# A nanobody against a DUF4268 protein

## The starting interface

The starting design is a 112-residue nanobody set against two helices and an adjoining loop of a DUF4268 domain-containing protein from Peptoniphilus gorbachii.

Target: MRSVKVSMTLNKSSKEENKYAFDYLYRNKESIENNLGYKLFCNRLDDKKVSTIDVAIENINSRDKSNWEKIAKFHAEMSDAFYKEFVPRLREFQDK

Starting design: EVQLVESGGGLVQAGGSLRLSCVASGIPLGLFTMAWYRQPPGNERDWVATINIFGGLYADSVKGRFTVSRDNAKNTLYLQMNSLEPEDTATYYCWDRRRDIWGQGTLVTVSS

Backbone model:
Amino acid sequence: MRSVKVSMTLNKSSKEENKYAFDYLYRNKESIENNLGYKLFCNRLDDKKVSTIDVAIENINSRDKSNWEKIAKFHAEMSDAFYKEFVPRLREFQDK
Amino acid sequence: EVQLVESGGGLVQAGGSLRLSCVASGIPLGLFTMAWYRQPPGNERDWVATINIFGGLYADSVKGRFTVSRDNAKNTLYLQMNSLEPEDTATYYCWDRRRDIWGQGTLVTVSS
């Protein structure tokens, strides 16, 4: 079984800063999922400095050329969505 | 100019059905993410359903009763609403995520 994944990594110099930012974004998890139509896999990773937020599409083979248009559009949409869903919320966080 | 225009709302008895349409002009809908939201009278806007490249996602309150779909030849997003309940009474809006554009809304009233 194959999948396609896009990840955002919260990797500021401070672990405490990364976890605070993660918790802020996590409060908006459902709203972001509703806007995108994709489930977010939010990994706080308490034992590590970084935290990650992933979107994954299951049961899609990236080596199958018939899927390439959908996969390309998925990456383009996620790139736009990360900019529109996460960056404004991170800016609000930083301003506080 | 990109515009979204909803239609198909009206008065319906509980248990009935309606199909809402959202016609886009100025840009093809394609496979881009679109959503339906609703605002019940005197309440906040609630998410209803989203369609993306791989399918639809639904609020728990409408799952199994509502179906979102689109027809790219007609540049139209649809919301098929079955087994309507009085709690479904609201103004329904379509939303283009990438452009952050909303339609004007169409009123659905479900009477008991």

Numbering is sequential along each chain and follows no antibody scheme. Every structure is modelled, and every effect is computed rather than measured.

The binder's CDR2 lies along target L36, G37 and Y38 and reaches a largely hydrophobic patch around target F74. CDR1 and CDR3 meet the helix carrying target E77, D80 and K84, while the binder's framework residues Y37 and W47 hydrogen-bond to target N35 and N34, respectively. Each trial alters the working design, meaning the best one so far.

## The CDR2 and CDR3 contacts

Q: Binder N52 hydrogen-bonds to the backbone of target L36 and G37 and rests on Y38. Binder F54 packs against target Y38, I57, I60, K70 and F74. What is the expected effect of N52→Y with F54→S?

A: Binding is expected to diminish greatly, and no reliable pose emerges. Tyrosine may crowd the loop while serine leaves the hydrophobic patch uncovered, but their effects cannot be separated.

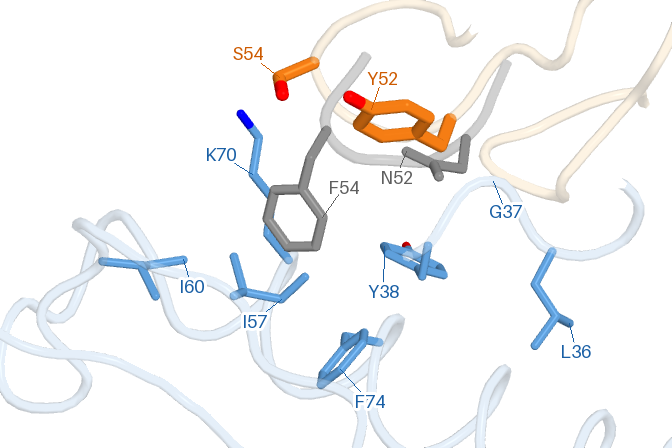
N52→Y and F54→S (old side chains gray, new orange) are overlaid on the earlier pose beside target L36, G37, Y38 and F74 (blue). Dashes in these pictures mark polar contacts in a single prediction; the discussion ignores those that don't recur across predictions.

Q: Binder W95 rests against target N35, and binder F54 covers the hydrophobic patch. Does F54→L with W95→L raise, lower or preserve binding?

A: It lowers predicted binding sharply, leaving the placement uncertain. Leucine is hydrophobic too, so the size or flatness of one or both rings may matter.

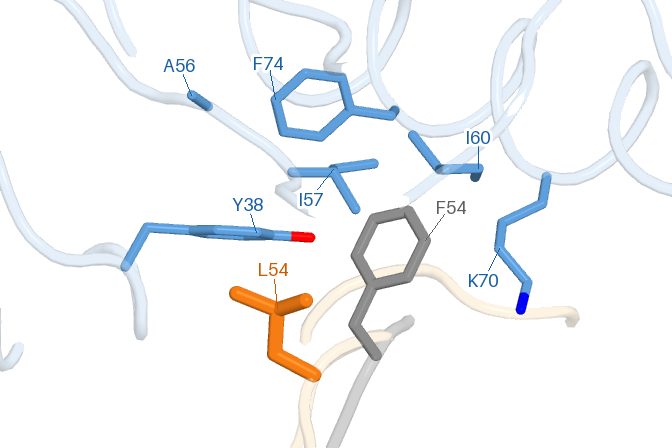
F54→L is shown with target Y38, I57, I60 and F74.

Q: With N52→H and F54→L, again at the binder's contacts with the loop and patch, which way does binding move?

A: Downward in the prediction, plainly but less steeply than in the previous trial. No dependable pose results. Histidine may misplace the hydrogen bonds, or leucine may underfill the patch.

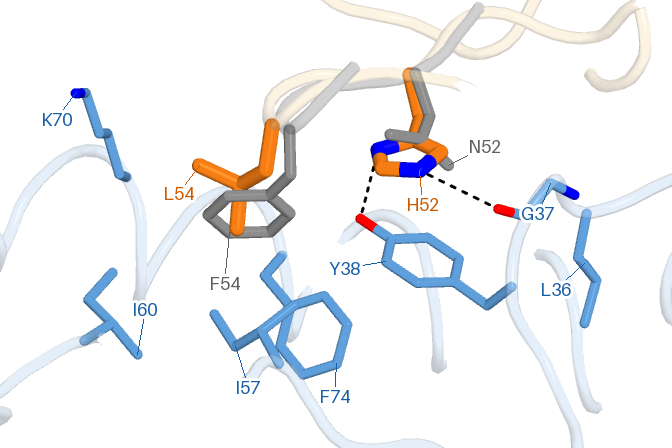
N52→H and F54→L appear with target L36, G37, Y38 and F74.

Q: Will the target be bound less tightly after N52→S alone, which shortens the side chain bonded to its loop?

A: Yes, much less tightly by prediction, with no settled pose. Serine can hydrogen-bond, but probably lacks the reach and geometry of asparagine's amide.

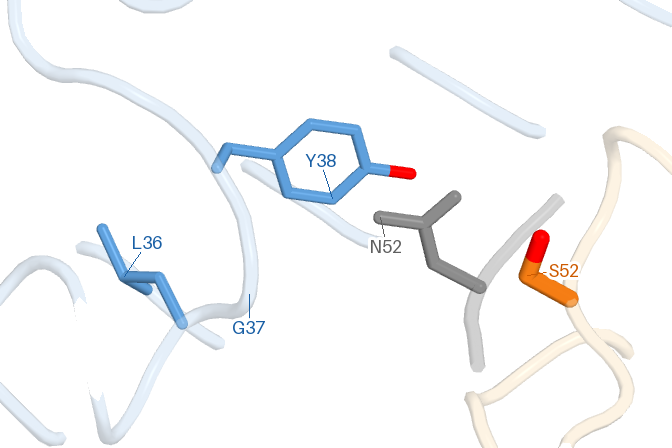
N52→S sits beside target L36, G37 and Y38.

Q: Binder R97 forms salt bridges with target E77 and D80 and touches L36 and A81. Is the binder worse after R97→Q together with F54→R at the patch?

A: Yes, it is predicted to bind far worse, and cannot be placed reliably. One substitution removes a charge that suits its surroundings and the other brings a charge to a hydrophobic site. Either could be responsible.

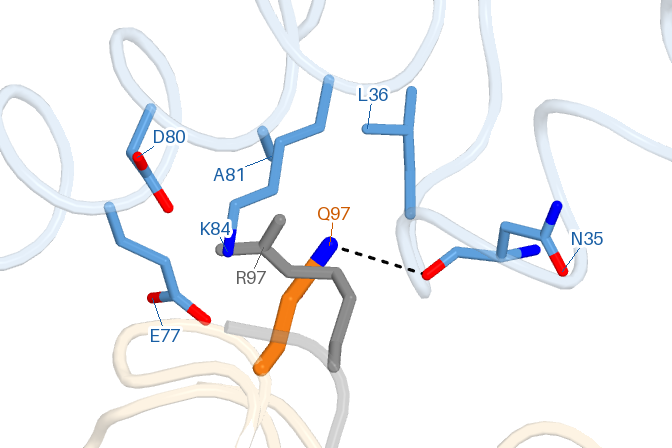
R97→Q is drawn with target E77, D80, A81 and K84.

## CDR1, CDR2 and the facing helix

Q: Binder F32 only grazes target E77. What is the expected effect of F32→W?

A: It is expected to enhance binding, and W32 joins the working design. The new ring lies against target K73, A76 and E77. The larger indole probably spans a gap, packing on the carbon portions of these side chains.

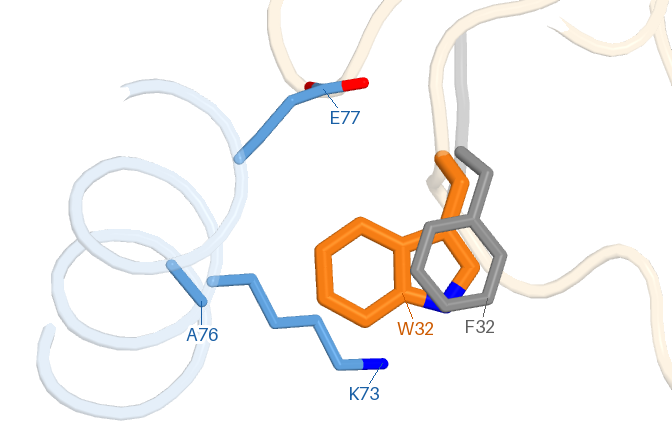
F32→W is shown against target K73, A76 and E77.

Q: Binder I53 packs against target K70, K73 and F74, and binder R98 makes a backbone hydrogen bond to target K84. Does I53→K with R98→T raise, lower or preserve binding?

A: It lowers modelled binding greatly, and no trustworthy pose remains. A lysine beside two target lysines may be repelled, though the threonine could also contribute.

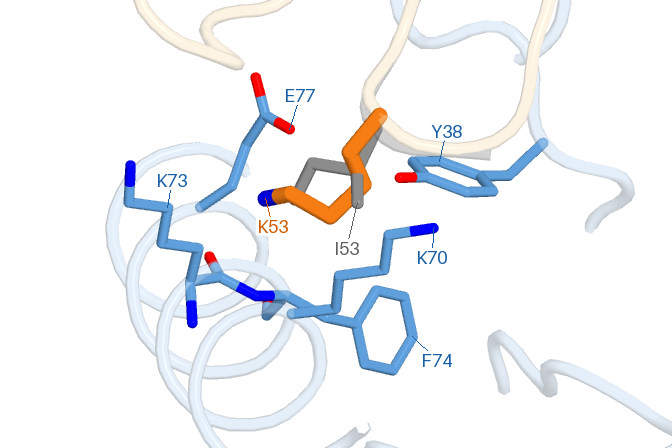
I53→K is overlaid on the earlier pose near target K70, K73 and F74.

Q: For I53→R alone, at that same contact with target K70, K73 and F74, which way does binding move?

A: Plainly downward in the model. R53 touches target K73 and forms a salt bridge with E77, but leaves K70 and F74. Binder R97 loses its own bridge to target E77, binder W32 loses target K73, and binder N52 loses its bond to target L36. The new bridge seems to come at the expense of existing contacts.

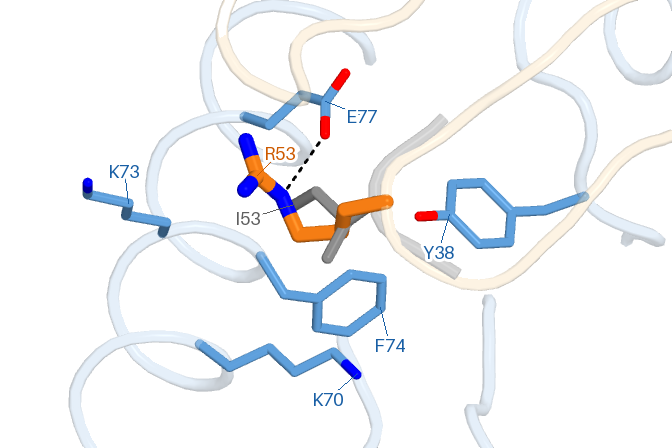
I53→R is drawn among target K70, K73, F74 and E77.

Q: Will the target be bound less tightly after N52→W replaces the amide bonded to its L36 and G37?

A: Yes, far less tightly in the prediction, and the pose is unresolved. Since small serine also fares badly, losing the amide is a likelier common cause than bulk alone.

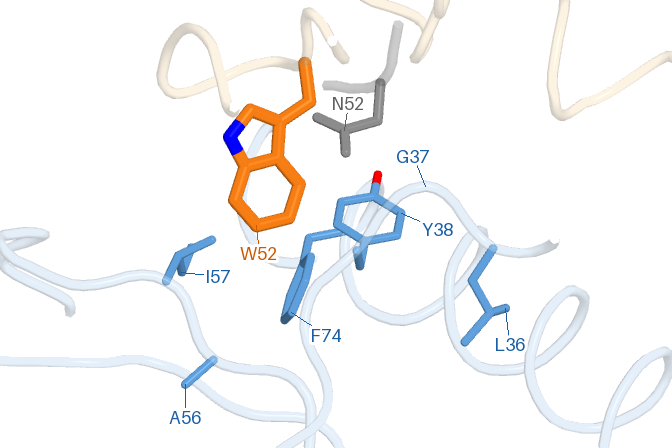
N52→W appears with target L36, G37 and Y38.

Q: Binder L57 rests on target G37, and binder I53 on target K70, K73 and F74. Is the binder worse after I53→V with L57→K?

A: No, it is predicted to bind better, and both substitutions are carried forward. V53 touches only target K70, while K57 keeps the contact with target G37. These contacts do not explain the gain, and neither substitution can be credited alone.

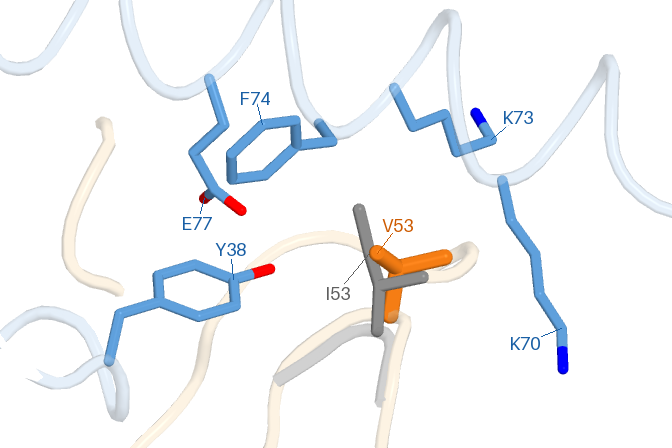
I53→V is shown near target K70, K73 and F74.

Q: Binder T33 touches target L36 and hydrogen-bonds to E77 through both backbone and side chain. What is the expected effect of T33→R?

A: Binding is expected to diminish greatly, with no credible pose. Arginine could in principle pair with glutamate, but is probably too long for a site where threonine already reaches its partner.

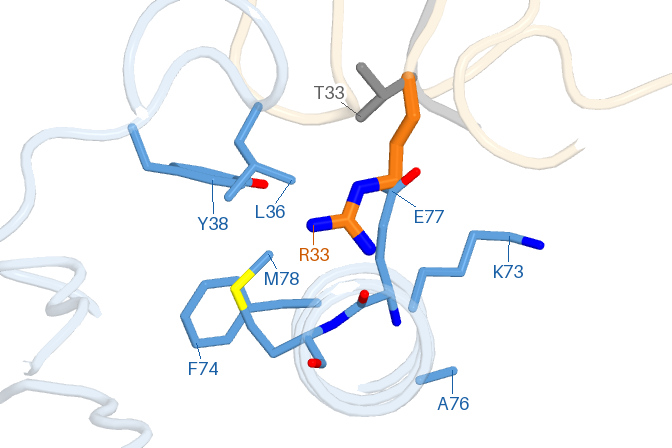
T33→R is overlaid on the earlier pose with target L36, F74 and E77.

Q: Binder L31 lies against target K73, while binder G56 has no consistent target contact. Does L31→D with G56→T raise, lower or preserve binding?

A: It raises predicted binding, and both enter the working design. D31 just brushes target K70 and K73, and T56 makes no lasting contact. Binder T50, N52 and V53 gain contacts with target L36, Y38 and F74, respectively. Binder W32 loses target A76, and binder R97 loses target L36 and E77. Aspartate may suit the nearby lysines, or threonine may steady CDR2, but the trial isolates neither.

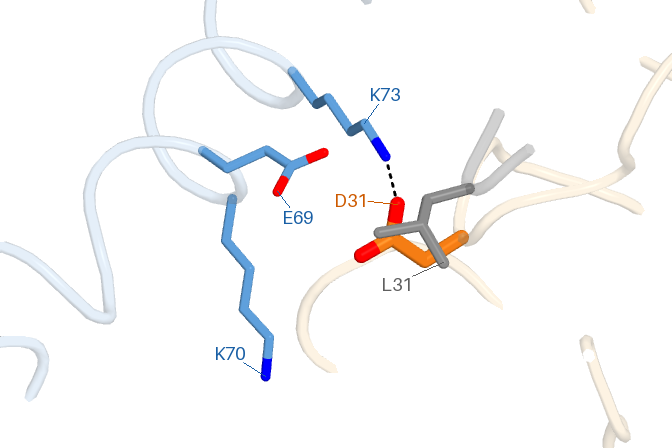
L31→D is drawn beside target E69, K70 and K73.

## CDR3 and its partner loops

Q: Binder W95 rests on target N35, and the backbone of binder R98 bonds to target K84. With W95→D and R98→Q, which way does binding move?

A: Steeply downward, by prediction. Q98 keeps the backbone bond, but D95 has no stable contact. Binder R97 loses its bridge to target D80, and binder V53 loses target F74. Losing the tryptophan's packing is a plausible cause, although R98 changes too.

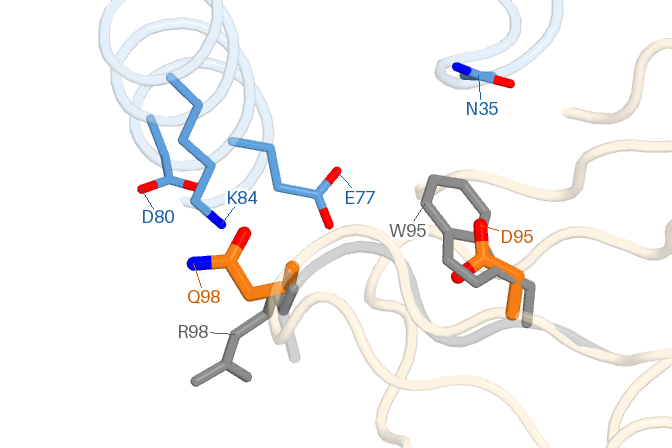
W95→D and R98→Q appear with target N35, E77, D80 and K84.

Q: Binder T50 bonds to the backbone of target N34 and touches L36 and G37. Binder R97 now pairs with target D80 and sits near the like-charged K84. Will the target be bound less tightly after T50→H with R97→H?

A: Yes, much less tightly in the model, with no reliable placement. Histidine may fit poorly against the loop at binder position 50, and at 97 it is shorter than arginine and mostly uncharged.

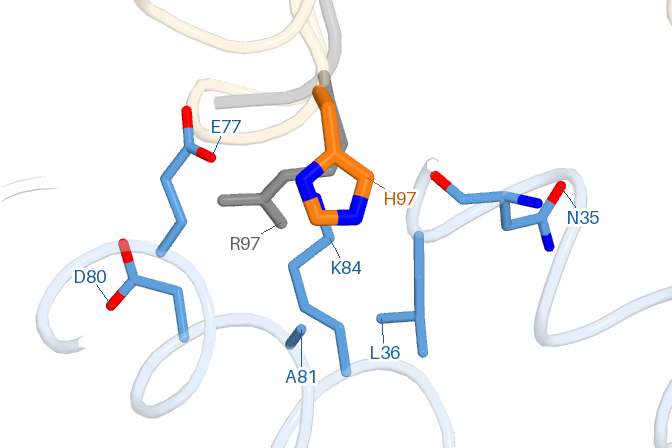
R97→H is shown with target E77, D80 and K84.

Q: Binder F54 covers the patch, now including target I71, and binder R97 pairs with target D80. Is the binder worse after F54→Y with R97→F?

A: Yes, it is predicted to bind far worse. Y54 keeps most of the packing and bonds to the backbone of target K70 and I71. F97 touches target L36, D80, A81 and K84, and binder R98 takes over the bridge to D80. The added contacts do not explain the decline, which cannot be assigned to either substitution.

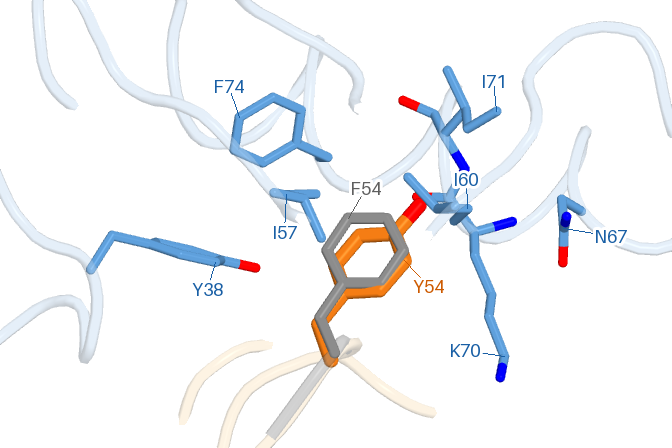
F54→Y is drawn among target Y38, I60, K70, I71 and F74.

Q: Binder D31 skims target K70 and K73, and binder R97 bridges to target D80. What is the expected effect of D31→N with R97→N?

A: Binding is expected to diminish greatly. The pose shifts, bringing N31 near target N34, N35 and G37, while N97 bonds to the backbone of G37. Binder W32 and V53 lose target K73 and F74, respectively. One or both charges may help orient the binder.

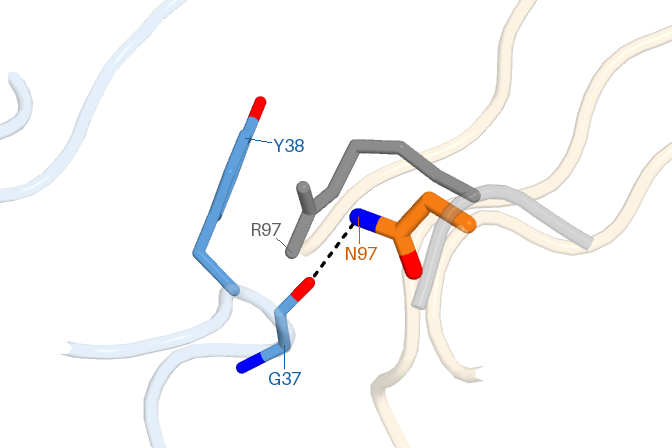
R97→N appears near target G37 and Y38, with the old binder overlaid on the new pose.

## CDR2 along the target's loop

Q: Binder T50 bonds to the backbone of target N34. Binder N52 bonds to the backbone of target L36 and G37, and now to Y38 too. Does T50→D with N52→F raise, lower or preserve binding?

A: It lowers predicted binding sharply. D50 has no consistent contact, and F52 rests on target G37 and Y38 without hydrogen bonds. Binder Y37 and W47 lose their bonds to target N35 and N34, suggesting that this edge of the interface lifts away.

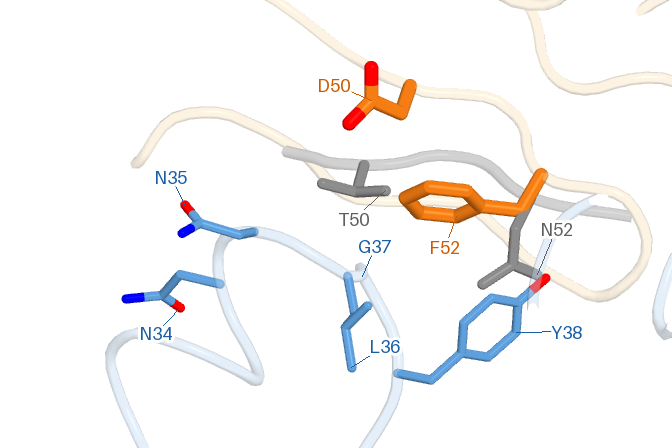
T50→D and N52→F are shown along target N34 through Y38.

Q: Binder V53 packs against target K70 and F74. For V53→Y, which way does binding move?

A: Plainly downward in the prediction. Y53 touches only target K70, and binder F54 loses target I71, although binder R97 regains its bridge to target E77. Like arginine before it, tyrosine is probably too large to sit well here.

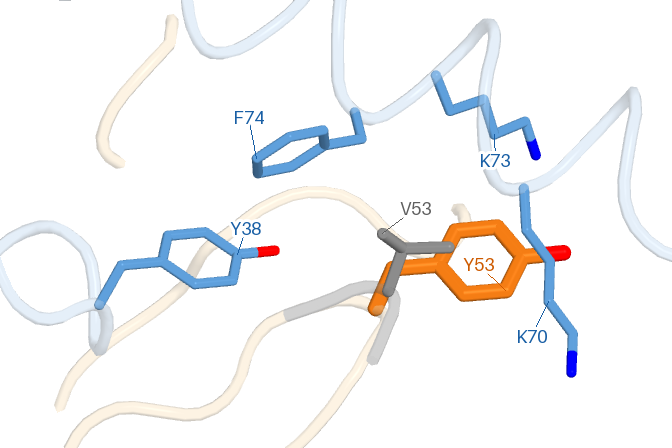
V53→Y is drawn with target Y38, K70, K73 and F74.

Q: Will the target be bound less tightly after N52→F alone replaces the amide bonded to its L36, G37 and Y38?

A: Yes, far less tightly by prediction. F52 packs against all three but cannot make the amide's hydrogen bonds. Binder Y37 and W47 again lose target N35 and N34, so that loss does not require T50→D. Extra packing apparently cannot replace these polar contacts.

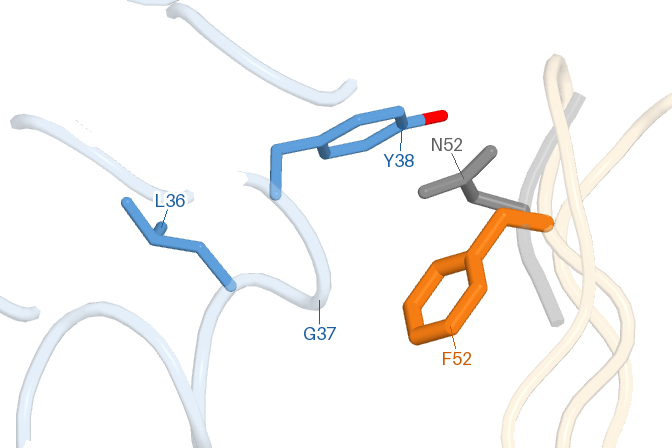
N52→F appears against target L36, G37 and Y38.

## The complete interface

The best design carries L31→D, F32→W, I53→V, G56→T and L57→K. It is predicted to bind far better than the start, with a confidently modelled interface in which binder K57 also hydrogen-bonds to target N34.

Final design: EVQLVESGGGLVQAGGSLRLSCVASGIPLGDWTMAWYRQPPGNERDWVATINVFGTKYADSVKGRFTVSRDNAKNTLYLQMNSLEPEDTATYYCWDRRRDIWGQGTLVTVSS

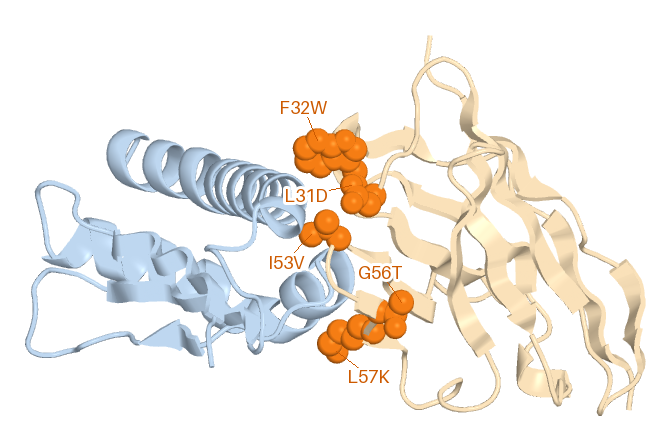
The final complex shows the target in pale blue and the binder in pale orange, with side chains that differ from the start as orange spheres.

## What this target wants

Along the target's loop, the predictions favor precise hydrogen bonding. Asparagine at binder position 52 is the clearest preference, since smaller and aromatic replacements both fare badly on their own. Binder T50, Y37 and W47 extend this network to target N34 and N35.

Against the helix, the predictions favor a large aromatic at binder position 32, threonine at 33 for target E77, and a compact hydrophobic residue at 53. They also favor keeping binder F54 on the hydrophobic patch, W95 on target N35, and R97 and R98 by target D80 and K84, although these four are only tested in paired substitutions. The same caveat applies to binder D31, V53, T56 and K57.

The predictions argue against arginine at binder position 33, long or bulky side chains at 53, and trading the hydrogen bonds at 52 for packing. A new contact counts for little here if it disturbs those already in place.